Interviewer: What is the target, and where is the site?

Designer: It is a phage-related anti-repressor protein from Lactococcus, possibly just one domain. A nanobody is modelled against a mostly helical surface that mixes hydrophobic and charged side chains. Structures and binding changes alike come from a computer model's assessment of each variant, not from measurement.

Interviewer: The target sequence is: MTRLDTAITNSKQSKPYYHKIILDLLVQLTTSGKYRSLTSFKQSGDKLTAEQKETLRRYTDSIILLLELGMAFHEIKQFLVN

The starting nanobody is: QWQLVESGGGLVQAGGSLRLSCTASGFTLSNYNVAWYRQTAGNEREWVAFINRDGSILYAKSVKGRFTISRDNAKNTVYLQMNSLKPEDTAVYYCATFARDSSGYYYFHWGQGTPVTVSS

Predicted starting complex, target first:
């Protein structure tokens, strides 16, 4: 179980759909908006570059921290996207 | 060296007020999103409020209507005005920046914290 899965499960703000919307946000951030969802990214057949993999890691770490601080999804999105 | 220094904490009675300050040195704070978070005696950390570099503001539900975040760019400082304080607000308060470096990666910087005790 990944650190992200654990942070989502343990978040008091978490809802059943949090895994989906958080992964979709990670894809949006990592691909600079080229893909809006994990599903569309997987269907494209694209692979992340080495730079994008590092970006994904850093955004994942940030989201874990914000979940541990008790932010809900909309707060996380507003803090990170803006 | 980038540093954030929190100040303004102390002992206050329930219903009272305190104003916390987060002053940056070594960088221009208004270029970054700034959040306040707090850590209770039970080691639970929770966000409190943030102000983004574009000026947008959000509050945690537990403090909305009682706390106000603001920024004074001339003093390189972000404030947290805490009114109608409750014993549940007792915690060490930290400010943090969410910085994006030249390669686009996000980092957190935070201060050493300022303790707040609210007695009943």
């Amino acid at each position: 179980m990944t650190r992200l899965d654990t942070a989502i499960t343990n978040s008091k703000q978490s809802k059943p759909y949090y895994h989906k919307i958080i992964l979709d946000l990670l894809v949006q951030l990592t691909t600079s908006g080229k893909y809006r969802s994990l599903t569309s990214f997987k269907q494209s057949g694209d692979k992340l570059t080495a730079e994008q993999k590092e970006t994904l890691r850093r955004y994942t770490d940030s989201i874990i921290l914000l979940l541990e601080l008790g932010m809900a999804f909309h707060e996380i999105k507003q803090f990170l996207v803006n | 060296q980038w540093q954030l220094v929190e100040s303004g904490g102390g002992l206050v009675q329930a219903g009272g007020s305190l104003r916390l300050s987060c002053t940056a040195s070594g960088f221009t704070l208004s270029n970054y999103n700034v959040a306040w978070y707090r850590q209770t005696a039970g080691n639970e950390r929770e966000w409190v409020a943030f102000i983004n570099r574009d000026g947008s503001i959000l509050y945690a539900k537990s403090v909305k209507g009682r706390f106000t975040i603001s920024r004074d760019n001339a003093k390189n400082t972000v404030y947290l005005q805490m009114n109608s304080l409750k014993p549940e607000d007792t915690a060490v308060y930290y400010c943090a920046t969410f910085a994006r470096d030249s390669s686009g990666y996000y980092y957190f910087h935070w201060g050493q914290g300022t303790p707040v005790t609210v007695s009943s």

Numbering is sequential along each chain, with no antibody scheme. What does F to P at position 98 of the nanobody do?

Designer: It is expected to hurt badly. In CDR3, F98 rests against the target's S62, F79 and L80. Proline removes the aromatic ring and restricts the backbone, and either could matter. The mutant cannot be placed reliably.

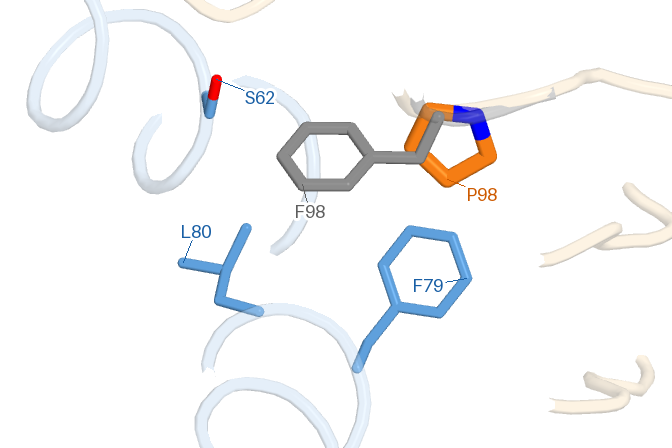
F to P at position 98, overlaid on the parent pose, with the old side chain gray, the new orange, and target S62, F79 and L80 blue. Here and below, any dashes link polar atoms that lie close in one sampled model; the text follows the consensus of the predictions, so the two can differ.

Interviewer: And N to S at position 33?

Designer: Predicted affinity is lower. N33, in CDR1, lies against target F79 and hydrogen-bonds to its backbone. The shorter serine may fit less well, though its placement is uncertain.

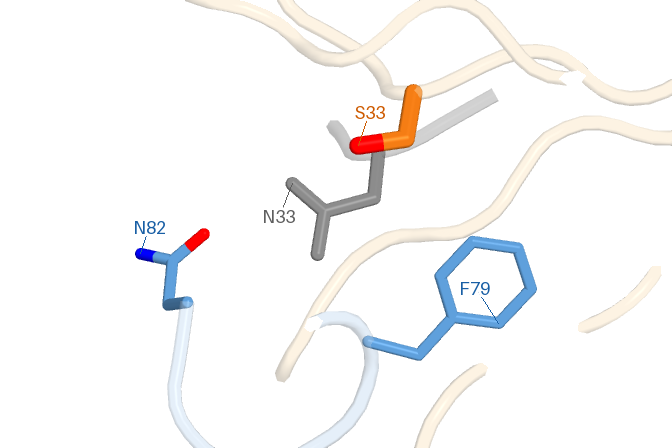
N to S at position 33, with target F79 and N82.

Interviewer: What about F to Q at position 50 with F to L at position 98?

Designer: The pair is predicted to be strongly deleterious. F50, in CDR2, covers target M71, E75, Q78 and F79. Two rings around F79 disappear together, so neither loss can be blamed alone, and no dependable pose emerges.

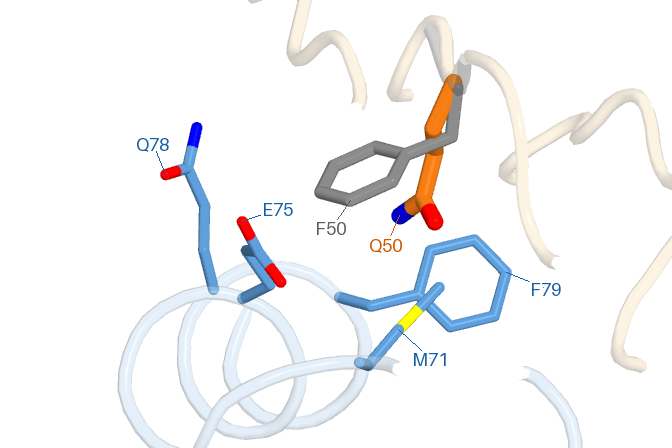
F to Q at position 50, overlaid on the parent pose, with target M71, E75, Q78 and F79.

Interviewer: Y to Q at position 105?

Designer: Predicted affinity is much lower. Y105, in CDR3, lies along target E54 and R58. Glutamine probably cannot replace the broad surface a ring offers those long side chains, but its contacts are unresolved.

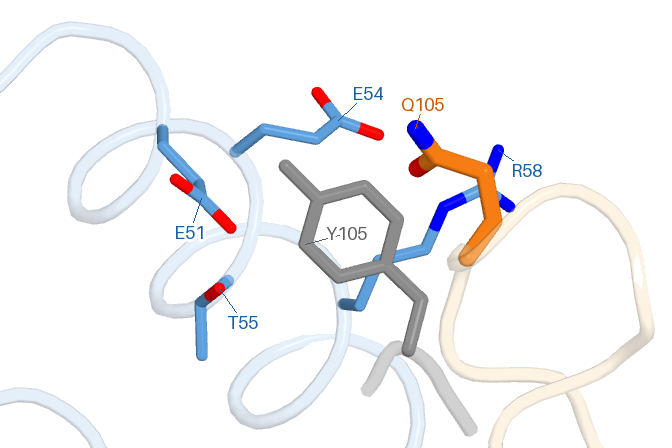
Y to Q at position 105, with target E51, E54, T55 and R58.

Interviewer: How about R to T at position 53 plus R to V at position 100?

Designer: That is expected to hurt. R53 in CDR2 only grazes target N82, and R100 in CDR3 has no consistent partner. The mutant's pose is uncertain, and these contacts do not explain the loss.

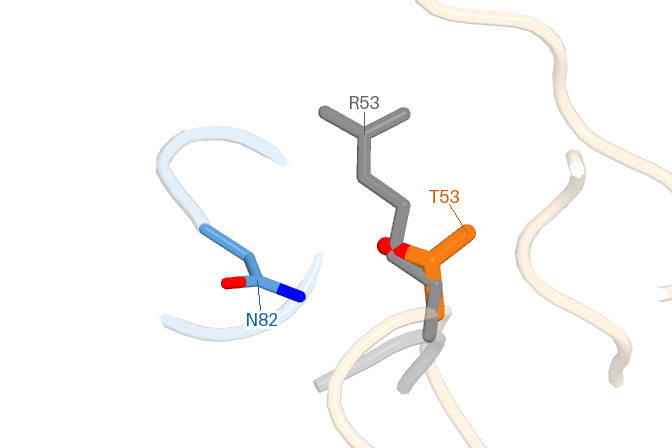
R to T at position 53, with target N82.

Interviewer: N to F at position 52, together with Y to R at position 59?

Designer: This CDR2 pair is predicted to be deleterious. N52 hydrogen-bonds to the backbone of target Q78 and touches N82, while the nanobody's Y59 makes no stable contact. A phenylalanine side chain cannot form that bond, a plausible cause, although the substitutions are not separated and the pose is unclear.

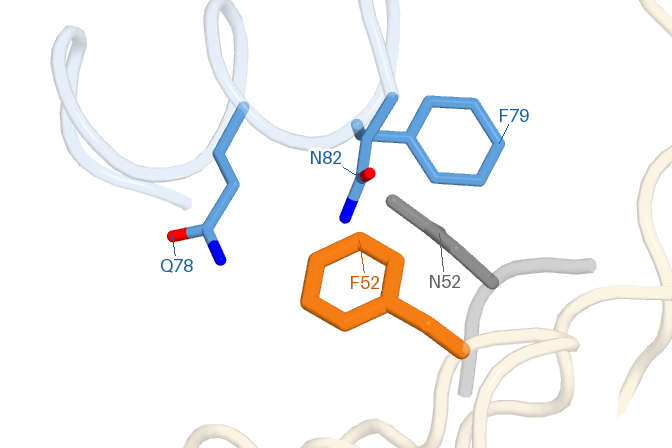
N to F at position 52, with target Q78, F79 and N82.

Interviewer: What of S to N at position 103 and Y to N at position 105?

Designer: They are expected to hurt considerably. S103, in CDR3, has no regular target contact, so I suspect the loss of Y105's ring from target E54 and R58. That fits the glutamine mutant, though this one also lacks a reliable pose.

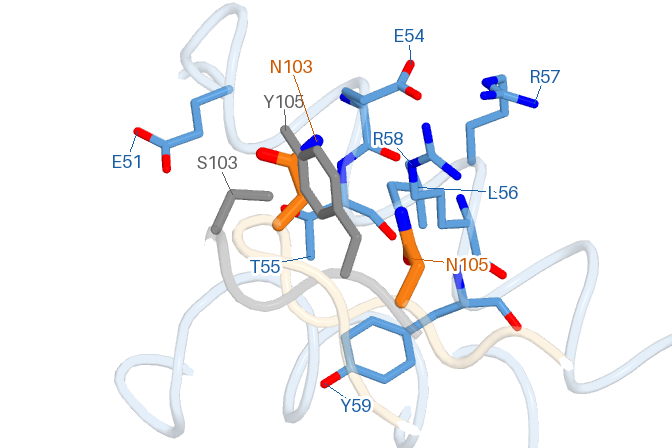
S to N at position 103 and Y to N at position 105, overlaid on the parent pose, with target residues including E54 and R58.

Interviewer: N to W at position 33?

Designer: Predicted affinity falls sharply. Tryptophan may be too bulky for the spot where asparagine meets the backbone of target F79. Where it would settle is unclear.

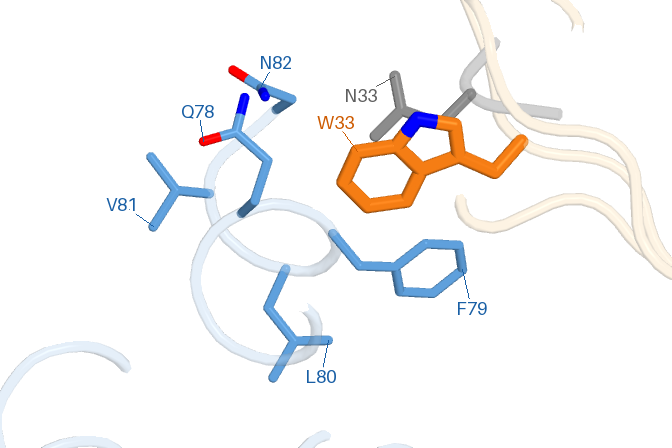
N to W at position 33, with target Q78 through N82.

Interviewer: Y to I at position 106 with F to L at position 108?

Designer: The combination is predicted to be deleterious. In CDR3, Y106 touches target Y59, and F108 sits among target S62, L65, L66 and F79. Both replacements are hydrophobic, so size or shape may matter at one or both positions, but there is no trustworthy pose to check.

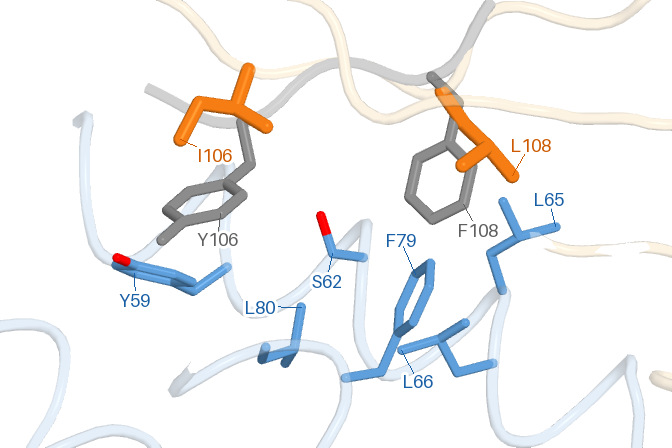
Y to I at position 106 and F to L at position 108, overlaid on the parent pose, with target Y59, S62, L65, L66 and F79.

Interviewer: F to S at position 50, by itself?

Designer: It is expected to hurt. Serine's placement is uncertain, but so small and polar a side chain probably leaves target M71 and F79 less covered than the ring does.

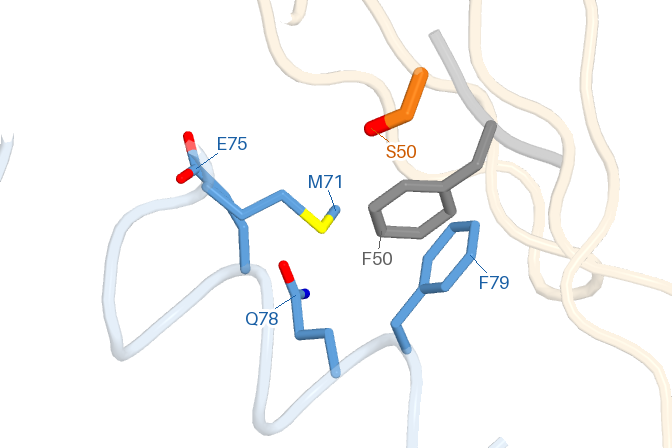
F to S at position 50, with target M71, E75, Q78 and F79.

Interviewer: And N to L at position 33?

Designer: Predicted affinity is far lower. Leucine is close to asparagine in size but cannot hydrogen-bond through its side chain to target F79, and the pose is unresolved. Since serine costs less than leucine or tryptophan, the position seems to prefer something compact and polar.

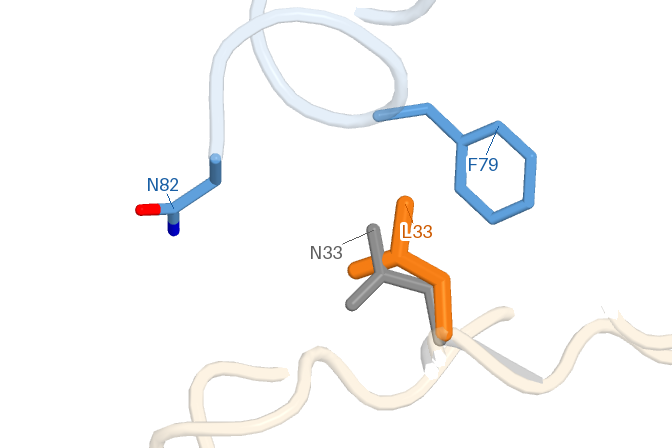
N to L at position 33, overlaid on the parent pose, with target F79 and N82.

Interviewer: Y to Q at position 107?

Designer: This substitution is predicted to be beneficial. Y107, in CDR3, simply leans on target R58, whereas glutamine hydrogen-bonds to it. An amide oxygen is a good acceptor for arginine, which may explain the gain. Q107 joins the parent sequence.

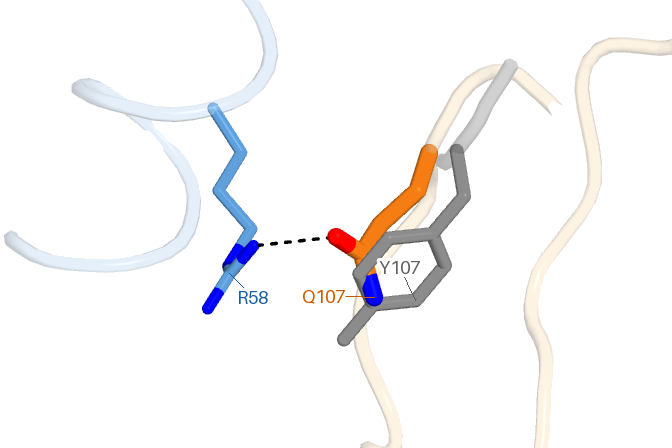
Y to Q at position 107, with target R58.

Interviewer: What does R to T at position 53 do alone?

Designer: It is expected to hurt severely. In the updated parent sequence, R53 hydrogen-bonds to the backbone of target N82. Threonine probably lacks the reach, though the mutant cannot be positioned with confidence.

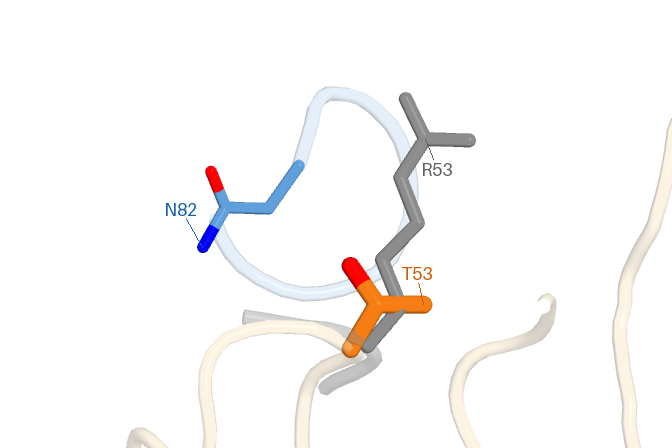
R to T at position 53, overlaid on the parent pose, with target N82.

Interviewer: L to S at position 58 with Y to P at position 106?

Designer: Predicted affinity is much higher. In CDR2, the nanobody's L58 rests on target E75, while serine only brushes E75 and Q78. Y106 contacts just target Y59, but proline fits against T55, R58 and Y59, and its backbone hydrogen-bonds to R58. Elsewhere, nanobody D101 gains a salt bridge with target R58, and Y105 reaches target E51.

Proline may hold CDR3 in a shape that suits this helix, although serine's share cannot be separated out. Both substitutions enter the parent sequence.

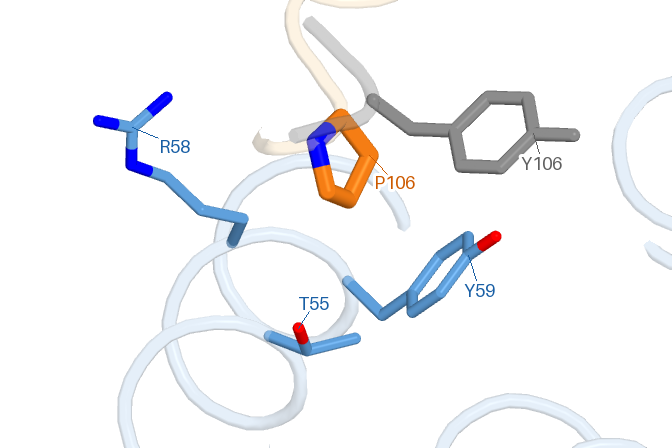
Y to P at position 106, with target T55, R58 and Y59.

Interviewer: F to R at position 98?

Designer: That is predicted to be deleterious. F98 now touches target Y59, S62, F79 and L80, and arginine keeps only Y59 and L80. A flexible, charged chain seems a poor replacement for a ring in this largely hydrophobic patch.

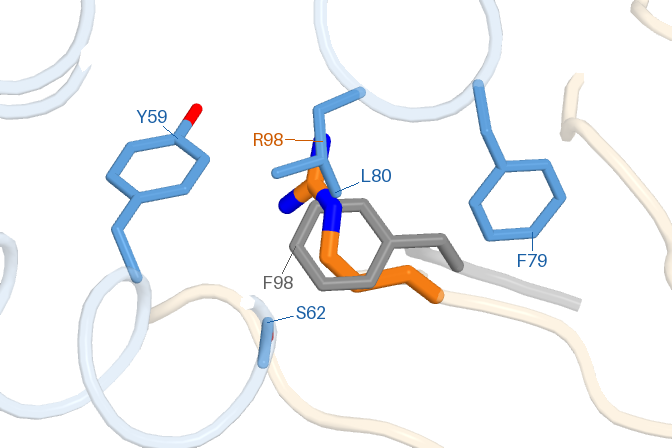
F to R at position 98, with target Y59, S62, F79 and L80.

Interviewer: How about F to T at position 50 and P to V at position 106?

Designer: Together they are expected to hurt greatly. Threonine removes the ring over target M71 and F79, and valine may loosen the loop beside target R58. No reliable pose is available, and either could be responsible.

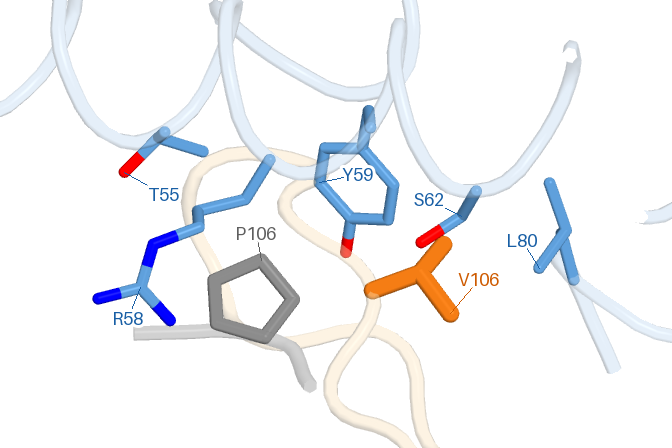
P to V at position 106, overlaid on the parent pose, with target T55, R58 and Y59.

Interviewer: P to W at position 106 plus F to V at position 108?

Designer: Predicted affinity drops steeply, and the nanobody shifts. Tryptophan contacts target S62, F79 and L80 instead of proline's partners, while valine keeps only target L65. Nanobody A35 leaves target F79, and the framework loses R45's salt bridge to target E68 and W47's backbone bond to target L69.

New contacts, from Y37 to target L69's backbone and from F98 to target L66 and L69, apparently do not compensate. Redistributing bulk within CDR3 may upset the whole fit.

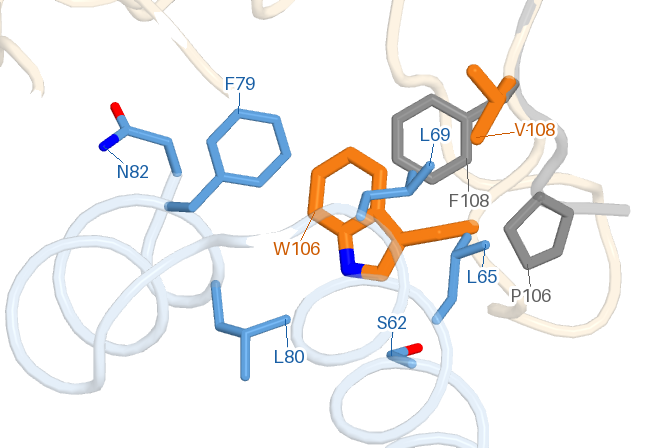
P to W at position 106 and F to V at position 108, with the parent overlaid on the new pose beside target S62, L65, L69, F79 and L80.

Interviewer: N to S at position 33 with Y to L at position 105?

Designer: The mutant is predicted to be deleterious. Serine keeps both the contact and the hydrogen bond with target F79, and nanobody S58 gains a bond to target Q78. Leucine retains target E54 and R58 but loses E51. That could matter, but serine alone is also unfavorable in the starting design, so leucine cannot be singled out.

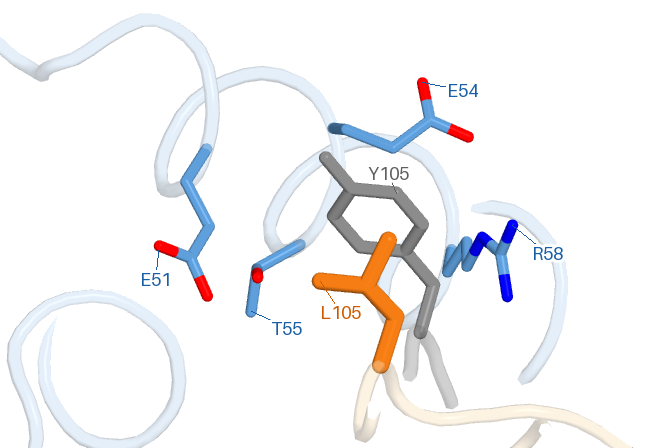
Y to L at position 105, with target E51, E54, T55 and R58.

Interviewer: N to Y at position 33 and D to G at position 101?

Designer: They are expected to hurt badly. Tyrosine puts bulk beside target F79, and glycine removes CDR3's salt bridge to target R58. Both are plausible causes, with the pose left uncertain.

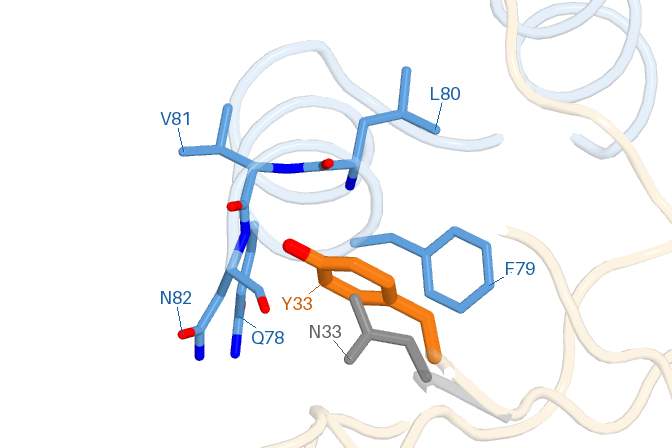
N to Y at position 33, overlaid on the parent pose, with target Q78 through N82.

Interviewer: Which design comes out best overall?

Designer: The one carrying L to S at position 58, Y to P at position 106 and Y to Q at position 107. Its predicted affinity is much higher than the starting design's, and its interface is confidently modelled.

Its sequence is: QWQLVESGGGLVQAGGSLRLSCTASGFTLSNYNVAWYRQTAGNEREWVAFINRDGSISYAKSVKGRFTISRDNAKNTVYLQMNSLKPEDTAVYYCATFARDSSGYPQFHWGQGTPVTVSS

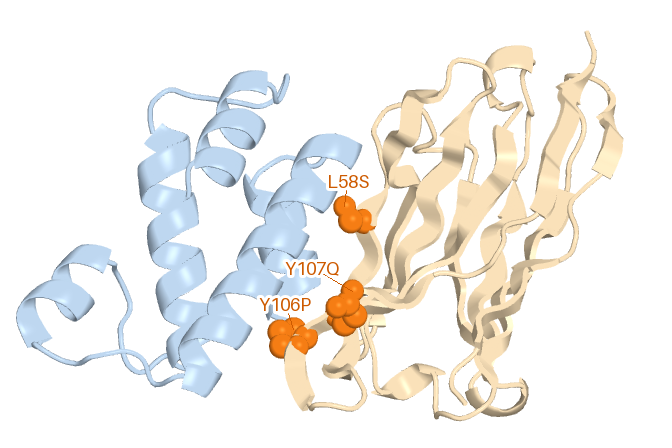
The whole final complex, with the target pale blue, the nanobody pale orange, and side chains that differ from the start as orange spheres.

Interviewer: So what does this target want from a binder?

Designer: The predictions favor aromatic rings at nanobody positions 50, 98 and 108, surrounding target F79 and covering its hydrophobic neighbors. Beside them, they favor polar side chains that reach the target's backbone: N33 to F79, N52 to Q78 and R53 to N82. In the framework, Y37 and W47 meet target L69, R45 pairs with target E68, and W110 covers target L65, though no mutant tests these positions.

Around target R58, the favored arrangement is an acid at 101, tyrosine at 105, proline at 106 and a hydrogen-bonding glutamine at 107, with proline's benefit seen only alongside serine at nanobody position 58.

The predictions disfavor bulky or hydrophobic residues at 33, where even serine falls short of asparagine. They also argue against shortening R53 to threonine, giving up the rings at 50, 98 or 105, and moving bulk from 108 to 106.